Mutational review of a minibinder against a dehydratase

The target was a dehydratase, or possibly one domain of it. Its binding site combined an exposed β-strand edge with an adjoining surface of helices and loops.

Target sequence: MPATEPEEGDVHTVERTFTHEDVERFGEVSGDRQAIHTEPDDEGRLMVQGLLTATLPTAIGGDLGVLARTMEYEFREPVYTGETITCEVTVTTTTERDDRYEIACAVDCRNEDGTTVMRSGFEGVIWKDER

Starting minibinder, 79 residues: HNEPVRVIIIIEYDEKKRTVTFTLIKRNGDILKVIVNLDGPNDDDPDPDPSPADAYRRLYRAIGKIQKALFQEYKEWLQ

Predicted structure:
């Protein structure tokens, strides 16, 4: 199956509902086990670590084969377990080189109310030959 | 009564230096920067010749530091 070439304007979407287990496992790996991430609030929720939310656009980057050089995340609202977060990743620029595509993407992640919880962007390269 | 103020994390890989830099820009404009050297000594791990597994552990530790600082910025949302 031929690899999909990136095109400006392409939109990719990923969606996830973070669980208590997700937050607990990320805390173990990252060392961030602060009370807000380990002790449920009055509604039985944990706050999701910002960098855990950031893994959603990373999944799209991985599917596209992007080796990111710069990633930027703007955290606008807290995210809690049980909320479904939908991230749209838009390819904003591509530049074709002999051996690679240079690519930039913009990201908007929203909760179920339509509120942006995180904006992001990343840039990097997609090598044309497998390495 | 506050408007939400943006907290920004920037992650940059420098291929020549083999470093990953995590930059947190706090709501008041102050900056926390954590630099991970993948191939040489770090401030909290002076080993000049880390294994690949050690390099990954340094990255996870840096992620944890940045996450803890991010939570301090979010505390005002809970007040």
């Amino acid at each position: 199956m031929p690899a999909t070439e990136p095109e400006e304007g392409d939109v990719h979407t990923v969606e996830r509902t973070f669980t208590h287990e997700d937050v607990e496992r990320f805390g173990e790996v990252s060392g961030d086990r602060q009370a807000i991430h380990t002790e449920p609030d009055d509604e039985g929720r944990l706050m999701v670590q910002g960098l855990l939310t950031a893994t959603l656009p990373t999944a799209i980057g991985g599917d596209l084969g992007v080796l990111a050089r710069t990633m930027e995340y703007e955290f606008r609202e807290p995210v809690y377990t049980g909320e479904t977060i939908t991230c749209e990743v838009t390819v904003t620029t591509t530049t074709e080189r002999d051996d690679r595509y240079e690519i930039a993407c913009a990201v908007d992640c929203r909760n179920e109310d339509g509120t942006t919880v995180m904006r992001s962007g990343f840039e990097g390269v997609i090598w044309k030959d497998e390495r | 009564h506050n408007e939400p103020v943006r907290v920004i994390i920037i992650i940059e890989y420098d291929e020549k230096k083999r470093t990953v830099t995590f930059t947190l820009i706090k709501r008041n404009g102050d900056i926390l920067k954590v630099i991970v050297n993948l191939d040489g000594p770090n401030d909290d791990d002076p080993d000049p010749d880390p294994s690949p597994a050690d390099a990954y552990r340094r990255l996870y530790r840096a992620i944890g530091k940045i996450q803890k600082a991010l939570f301090q910025e979010y505390k005002e949302w809970l007040q």

All structures and binding outcomes here were predicted, with no affinity measurements behind them.

In the starting model, the binder's first strand lay along the target's edge strand, with binder Val7, Ile9, Ile11 and Tyr13 making backbone hydrogen bonds to target Phe75, Tyr73, Met71 and Arg69, respectively. The binder's helix covered the neighbouring surface, reaching from target Val29 past Leu51 to Pro78. Each variant was made from, and compared with, the best design so far, called the template.

The first variant combined R6K and I8Y and was predicted to be neutral. On the binder's strand, Lys6 kept the salt bridge that arginine had made with target Glu74, although its positive charge lay near target Arg76. Binder Ile8 had rested against target Glu72 and Glu74, whereas tyrosine gave up Glu72 and added a hydrogen bond to Glu74. Neither mutation was carried forward.

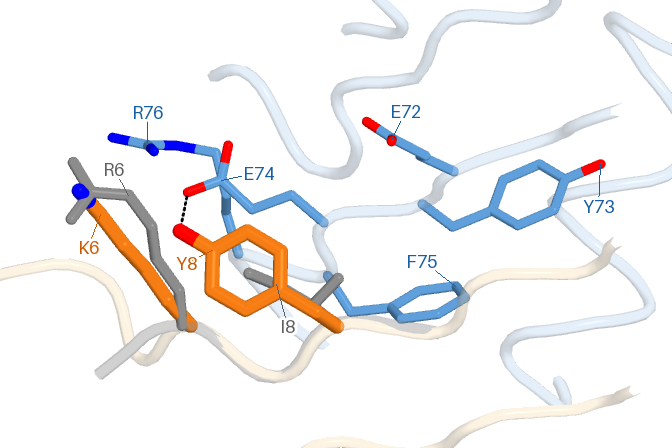
R6K and I8Y beside target Glu72, Glu74 and Arg76, with old side chains in gray, new ones in orange and target residues in blue. Here and below, any dashes link polar atoms that lie close in one sampled model; some don't hold up in repeat predictions, and the text doesn't count them.

Q67Y together with W77L came out behind in the prediction and was dropped. In the binder's helix, Gln67 had fitted among target Asp32, Gln49, Gly50 and Leu51, hydrogen bonding to the Leu51 backbone, while Trp77 had covered the target loop from Arg76 to Pro78. The variant could not be placed reliably on the target, so its contacts were unknown. Tyrosine may have been too bulky or leucine too small, but their effects could not be separated.

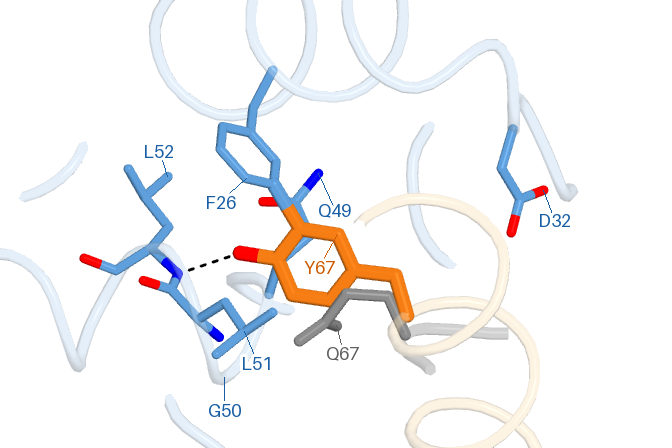
Q67Y among target Phe26, Asp32, Gln49, Gly50 and Leu51.

Pairing I8F with I11Y gave a poorer predicted binder, leaving the starting design as the template. In the binder's strand, Ile8 had touched target Glu72 and Glu74, and Ile11 had lain against target Met71 and Tyr73. No dependable model of the new complex emerged. Since an aromatic residue at position 8 had been tolerated earlier, crowding at position 11 was the likelier cause, though neither mutation was tested alone.

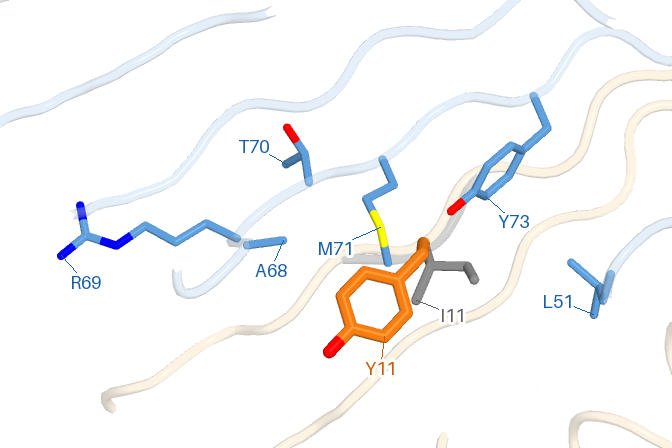
I11Y with target Leu51, Met71 and Tyr73.

V5L was predicted to strengthen binding greatly, and this variant became the template. Binder Val5, in the loop leading into the first strand, had made no lasting contact with the target. Leucine reached target Phe75 and Arg76 and formed a backbone hydrogen bond with Arg76, while elsewhere binder Lys68 lost touch with target Asp32. The longer hydrophobic side chain probably anchored the loop and helped extend the backbone pairing.

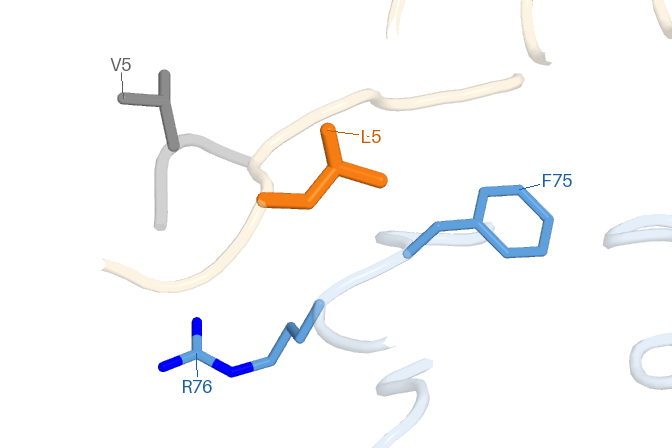
V5L next to target Phe75 and Arg76.

I11N was predicted to be deleterious and was not kept. Asparagine preserved both the backbone hydrogen bond and the packing between this strand position and target Met71, and binder Ile9 gained contact with target Tyr73, so the contacts did not explain the loss. A polar amide may simply have suited the methionine less well, and asparagine is also a weaker strand former than isoleucine.

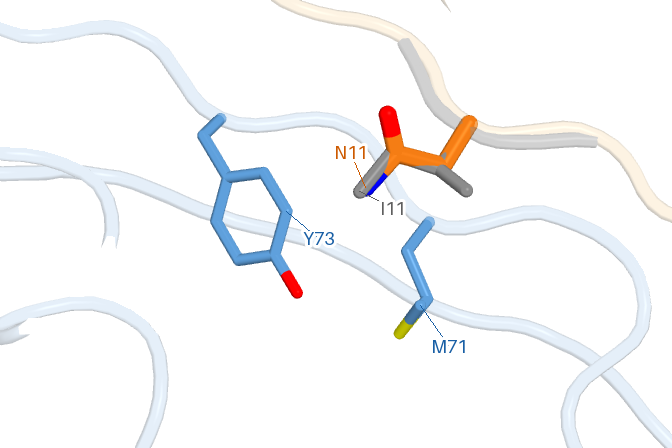
I11N opposite target Met71 and Tyr73.

The R6G variant came out ahead in the prediction and replaced the template. Binder Arg6, at the start of the strand, had formed a salt bridge with target Glu74 but also sat close to the positive charge of target Arg76. Glycine gave up both interactions and made a backbone hydrogen bond to target Phe75. Relief of repulsion and a more adaptable backbone may have outweighed the salt bridge. That reading fitted the earlier lysine variant, which had kept the charge and gained nothing.

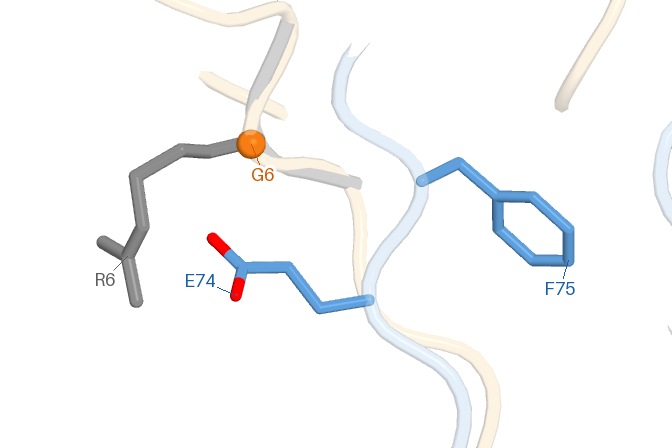
R6G alongside target Glu74 and Phe75.

P4W was predicted to diminish binding, so proline stayed. In the binder's opening loop, both residues leaned on target Arg76, and the much larger indole found no additional partner. Tryptophan can stack favorably on arginine, but no benefit appeared here, and the contacts offered no clear reason for the decline.

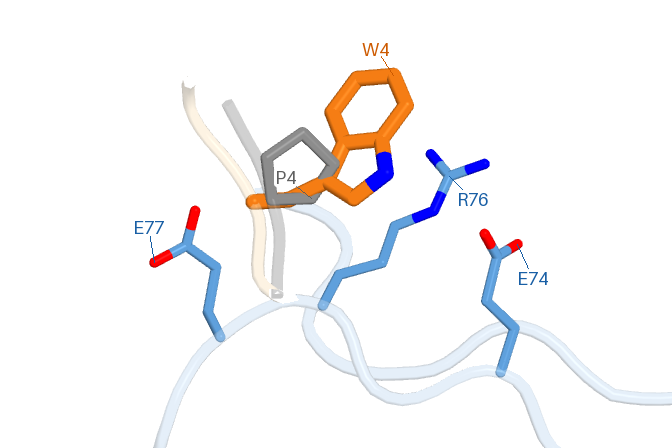
P4W near target Glu74, Arg76 and Glu77.

F71D made a better predicted binder and was carried forward. Phe71, on the binder's helix, had rested on target Gln34 and Ile36. Aspartate retained those contacts, reached target His37, and hydrogen bonded to both Gln34 and His37. Nearby, binder Lys68 gained a hydrogen bond to the target Gly31 backbone and recovered its contact with Asp32, and binder Lys75 bonded to target Gln34. This largely polar patch apparently preferred a hydrogen-bonding partner to a phenyl ring, even though the aspartate lay near the like charge of target Asp32 and binder Gln67 lost its hydrogen bond to that residue.

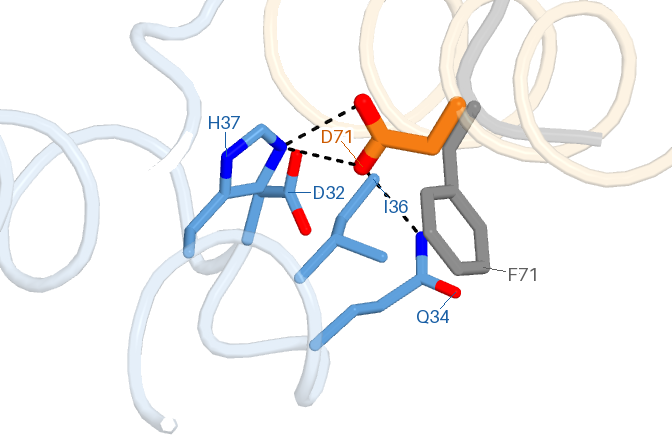
F71D facing target Asp32, Gln34, Ile36 and His37.

I9L left predicted binding about the same and was not adopted. In the middle of the binder's strand, leucine kept isoleucine's contacts with target Leu51 and Phe75 and its backbone hydrogen bond to Tyr73, adding some packing against Tyr73. This hydrophobic cluster seemed to accept either isomer.

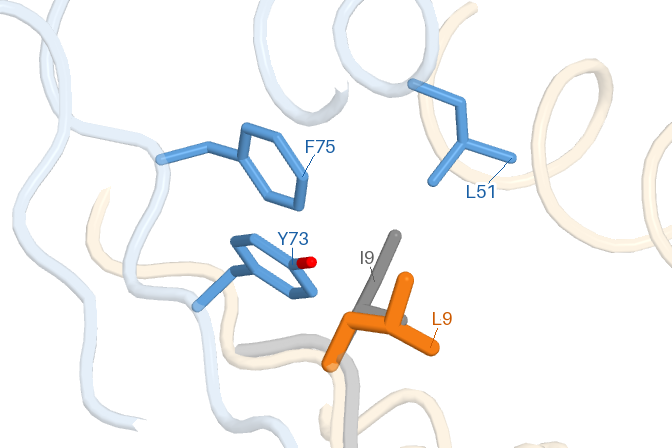
I9L among target Leu51, Tyr73 and Phe75.

Y13F came out level in the prediction, and the template retained tyrosine. With either residue, this position on the binder's strand held target Arg69 through a backbone hydrogen bond, suggesting that the hydroxyl contributed little.

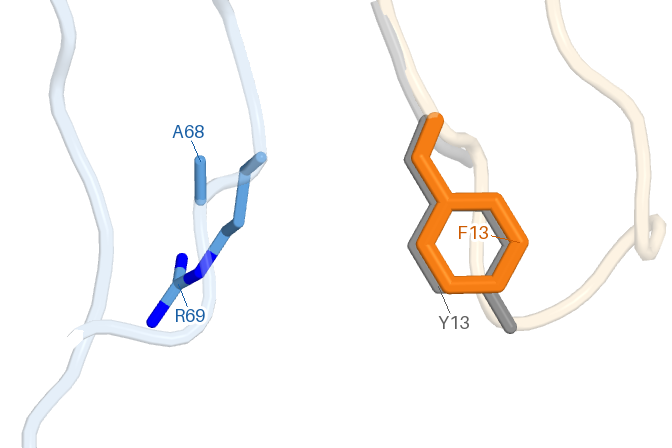
Y13F beside target Ala68 and Arg69.

D71T was predicted to be neutral, so aspartate remained in the binder's helix. Threonine kept the hydrogen bond to target His37 and replaced the charge repulsion with a hydrogen bond to target Asp32, but it lost the bond to Gln34 and the contact with Ile36. Among other shifts, binder Gln67 regained its bond to target Asp32, and binder Lys68 lost its bond to target Gly31. The position therefore appeared to favor a small polar side chain, with no need for a negative charge.

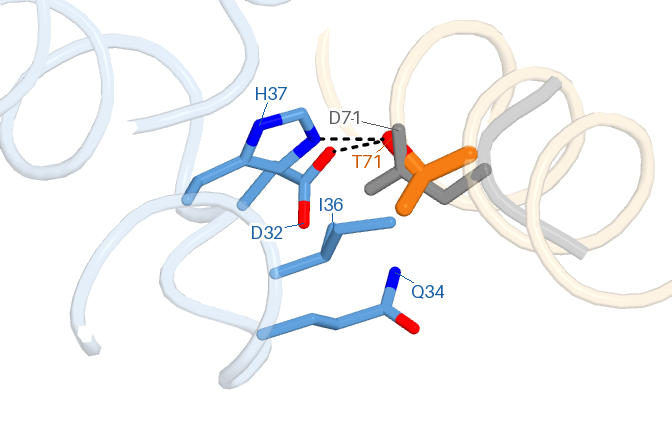
D71T with target Asp32, Gln34, Ile36 and His37.

With E12R, the prediction was essentially unchanged, and the template stood. Glu12 on the binder's strand had only grazed target Arg69 and Thr70, whereas arginine formed a hydrogen bond to Thr70. Such a bond must compete with water, which may be why it brought no clear gain.

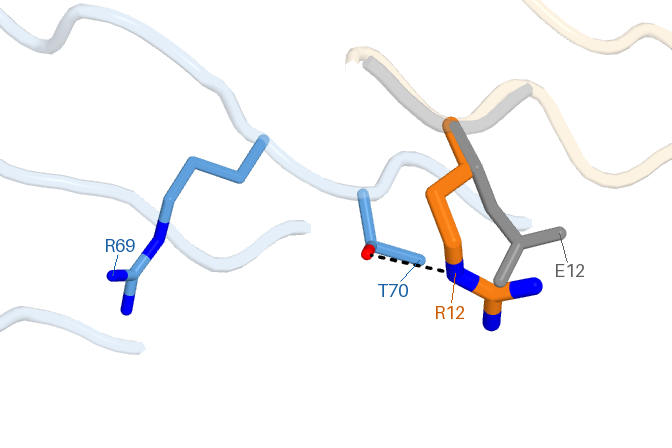
E12R near target Arg69 and Thr70.

V7T was neither a better nor a poorer predicted binder and was set aside. Both residues made the same backbone hydrogen bond from the binder's strand to target Phe75. Threonine shares valine's β-branched shape, which probably preserved the local geometry.

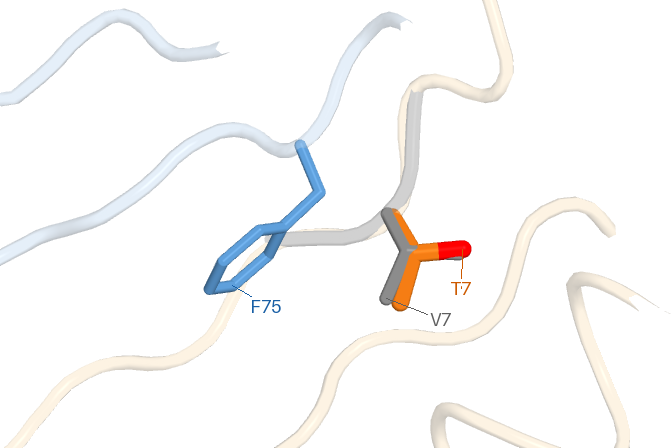
V7T next to target Phe75.

E15Q had no appreciable effect on predicted binding and was not retained. The position lay in the binder loop after the first strand, and in this comparison neither glutamate nor glutamine engaged the target consistently.

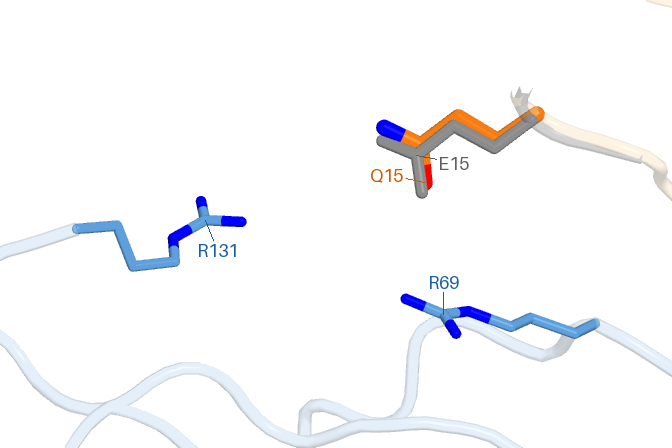
E15Q with target Arg69 and Arg131.

D54G and Y60M together were predicted to boost binding, and both entered the template. Position 54 of the binder's helix had no stable target contact before or after. Farther along, binder Tyr60 had touched target Val29, while methionine reached both Val29 and Ser30. The flexible side chain may have fitted the target helix more closely, but an indirect effect of the glycine could not be excluded, so the gain belonged to the pair.

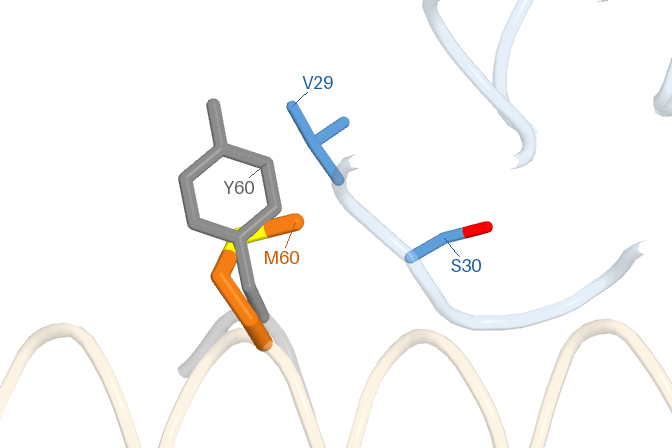
Y60M against target Val29 and Ser30.

P4Y was predicted to be neutral and was not carried forward. Tyrosine lay against target Arg76, as proline had in this binder loop. Aromatic rings were thus not uniformly penalized here, and the earlier tryptophan result may have reflected its greater bulk or the different template.

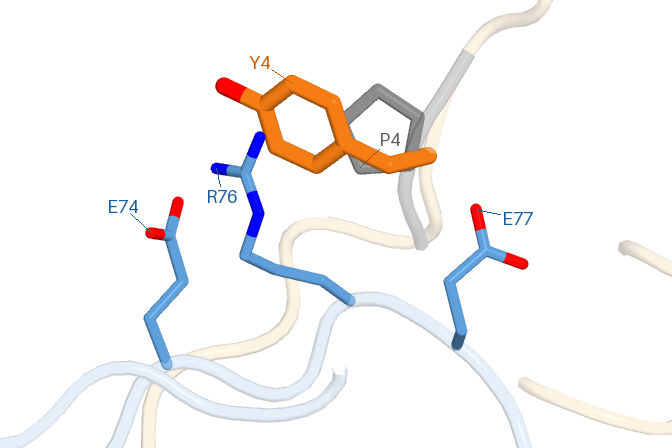
P4Y near target Glu74, Arg76 and Glu77.

Y74M came out far behind in the prediction and was rejected. Tyr74, near the end of the binder's helix, had nestled against target Met47, Glu77 and Pro78 and hydrogen bonded to the Glu77 backbone. Methionine kept only the Pro78 contact. Although binder Trp77 picked up contacts with target Phe75 and Arg76, the binder's opening loop loosened: Pro4 left target Arg76, and Leu5 lost both its packing against target Phe75 and its backbone bond to Arg76. The tyrosine's ring and hydroxyl probably organized this whole end of the interface.

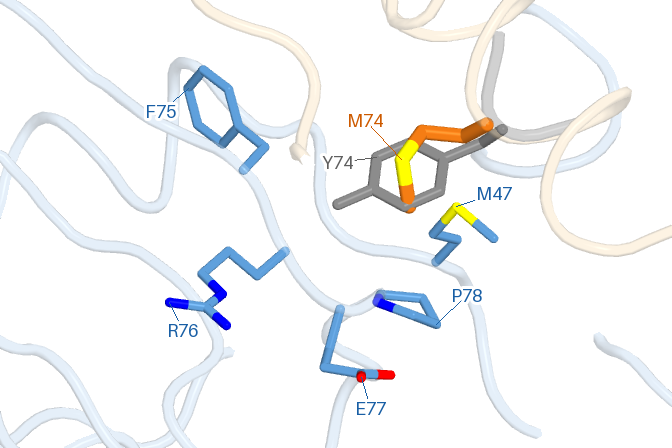
Y74M among target Met47, Phe75, Arg76, Glu77 and Pro78.

K75S made little difference to predicted binding, and lysine stayed. Binder Lys75 had hydrogen bonded from the helix to target Gln34 and touched Ile36, whereas serine made no persistent contact. Those interactions seemed dispensable, perhaps because immobilizing a long lysine cost about as much as they returned.

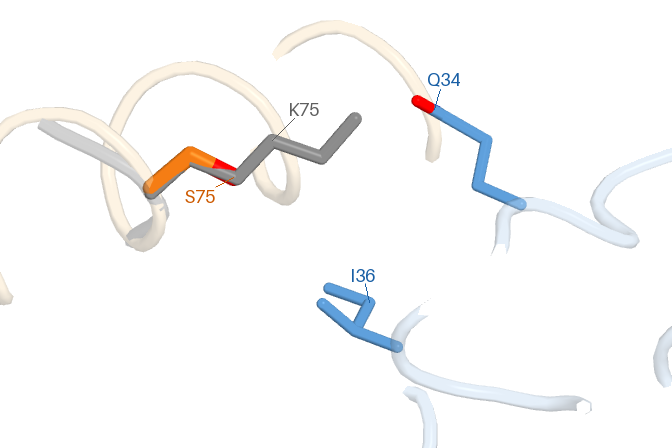
K75S beside target Gln34 and Ile36.

The best design overall carried V5L, R6G, D54G, Y60M and F71D. It was a far better predicted binder than the starting design, and its interface was modelled with confidence.

Final sequence: HNEPLGVIIIIEYDEKKRTVTFTLIKRNGDILKVIVNLDGPNDDDPDPDPSPAGAYRRLMRAIGKIQKALDQEYKEWLQ

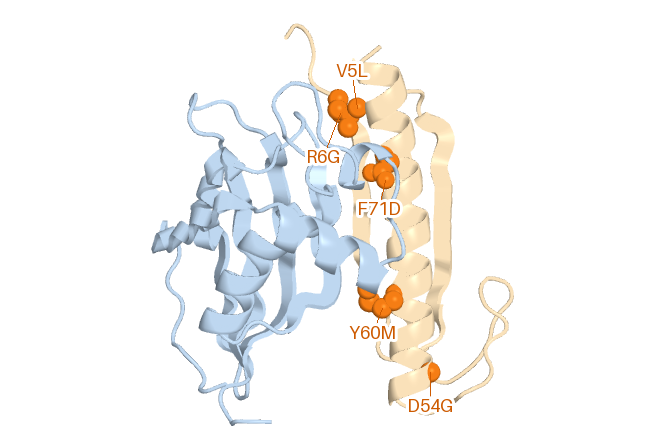
The whole final complex, with the target in pale blue, the binder in pale orange and the side chains that differ from the start as orange spheres.

Taken together, the predictions favored a binder that paired its backbone with the target from Arg69 through Arg76. Leucine at binder position 5 supported that pairing against target Phe75 and Arg76, and glycine at position 6 did better than a positively charged arginine close to target Arg76. Position 9 accepted isoleucine or leucine against target Leu51 and Phe75, while position 11 was best left as isoleucine beside target Met71. Binder positions 7, 12, 13 and 15 tolerated the mutations tried, although Glu15 did form a salt bridge with target Arg69 in the final model.

On the binder's helix, the predictions most clearly favored keeping Tyr74 against target Met47, Glu77 and Pro78, along with a small hydrogen-bonding residue, aspartate or threonine, at position 71 facing target Gln34 and His37. Binder Met60 was favored in combination with Gly54, and Lys75 was optional. The changes they argued against were methionine at binder position 74, a return to phenylalanine at 71, asparagine at 11 and tryptophan at 4, as well as the combinations Q67Y with W77L and I8F with I11Y.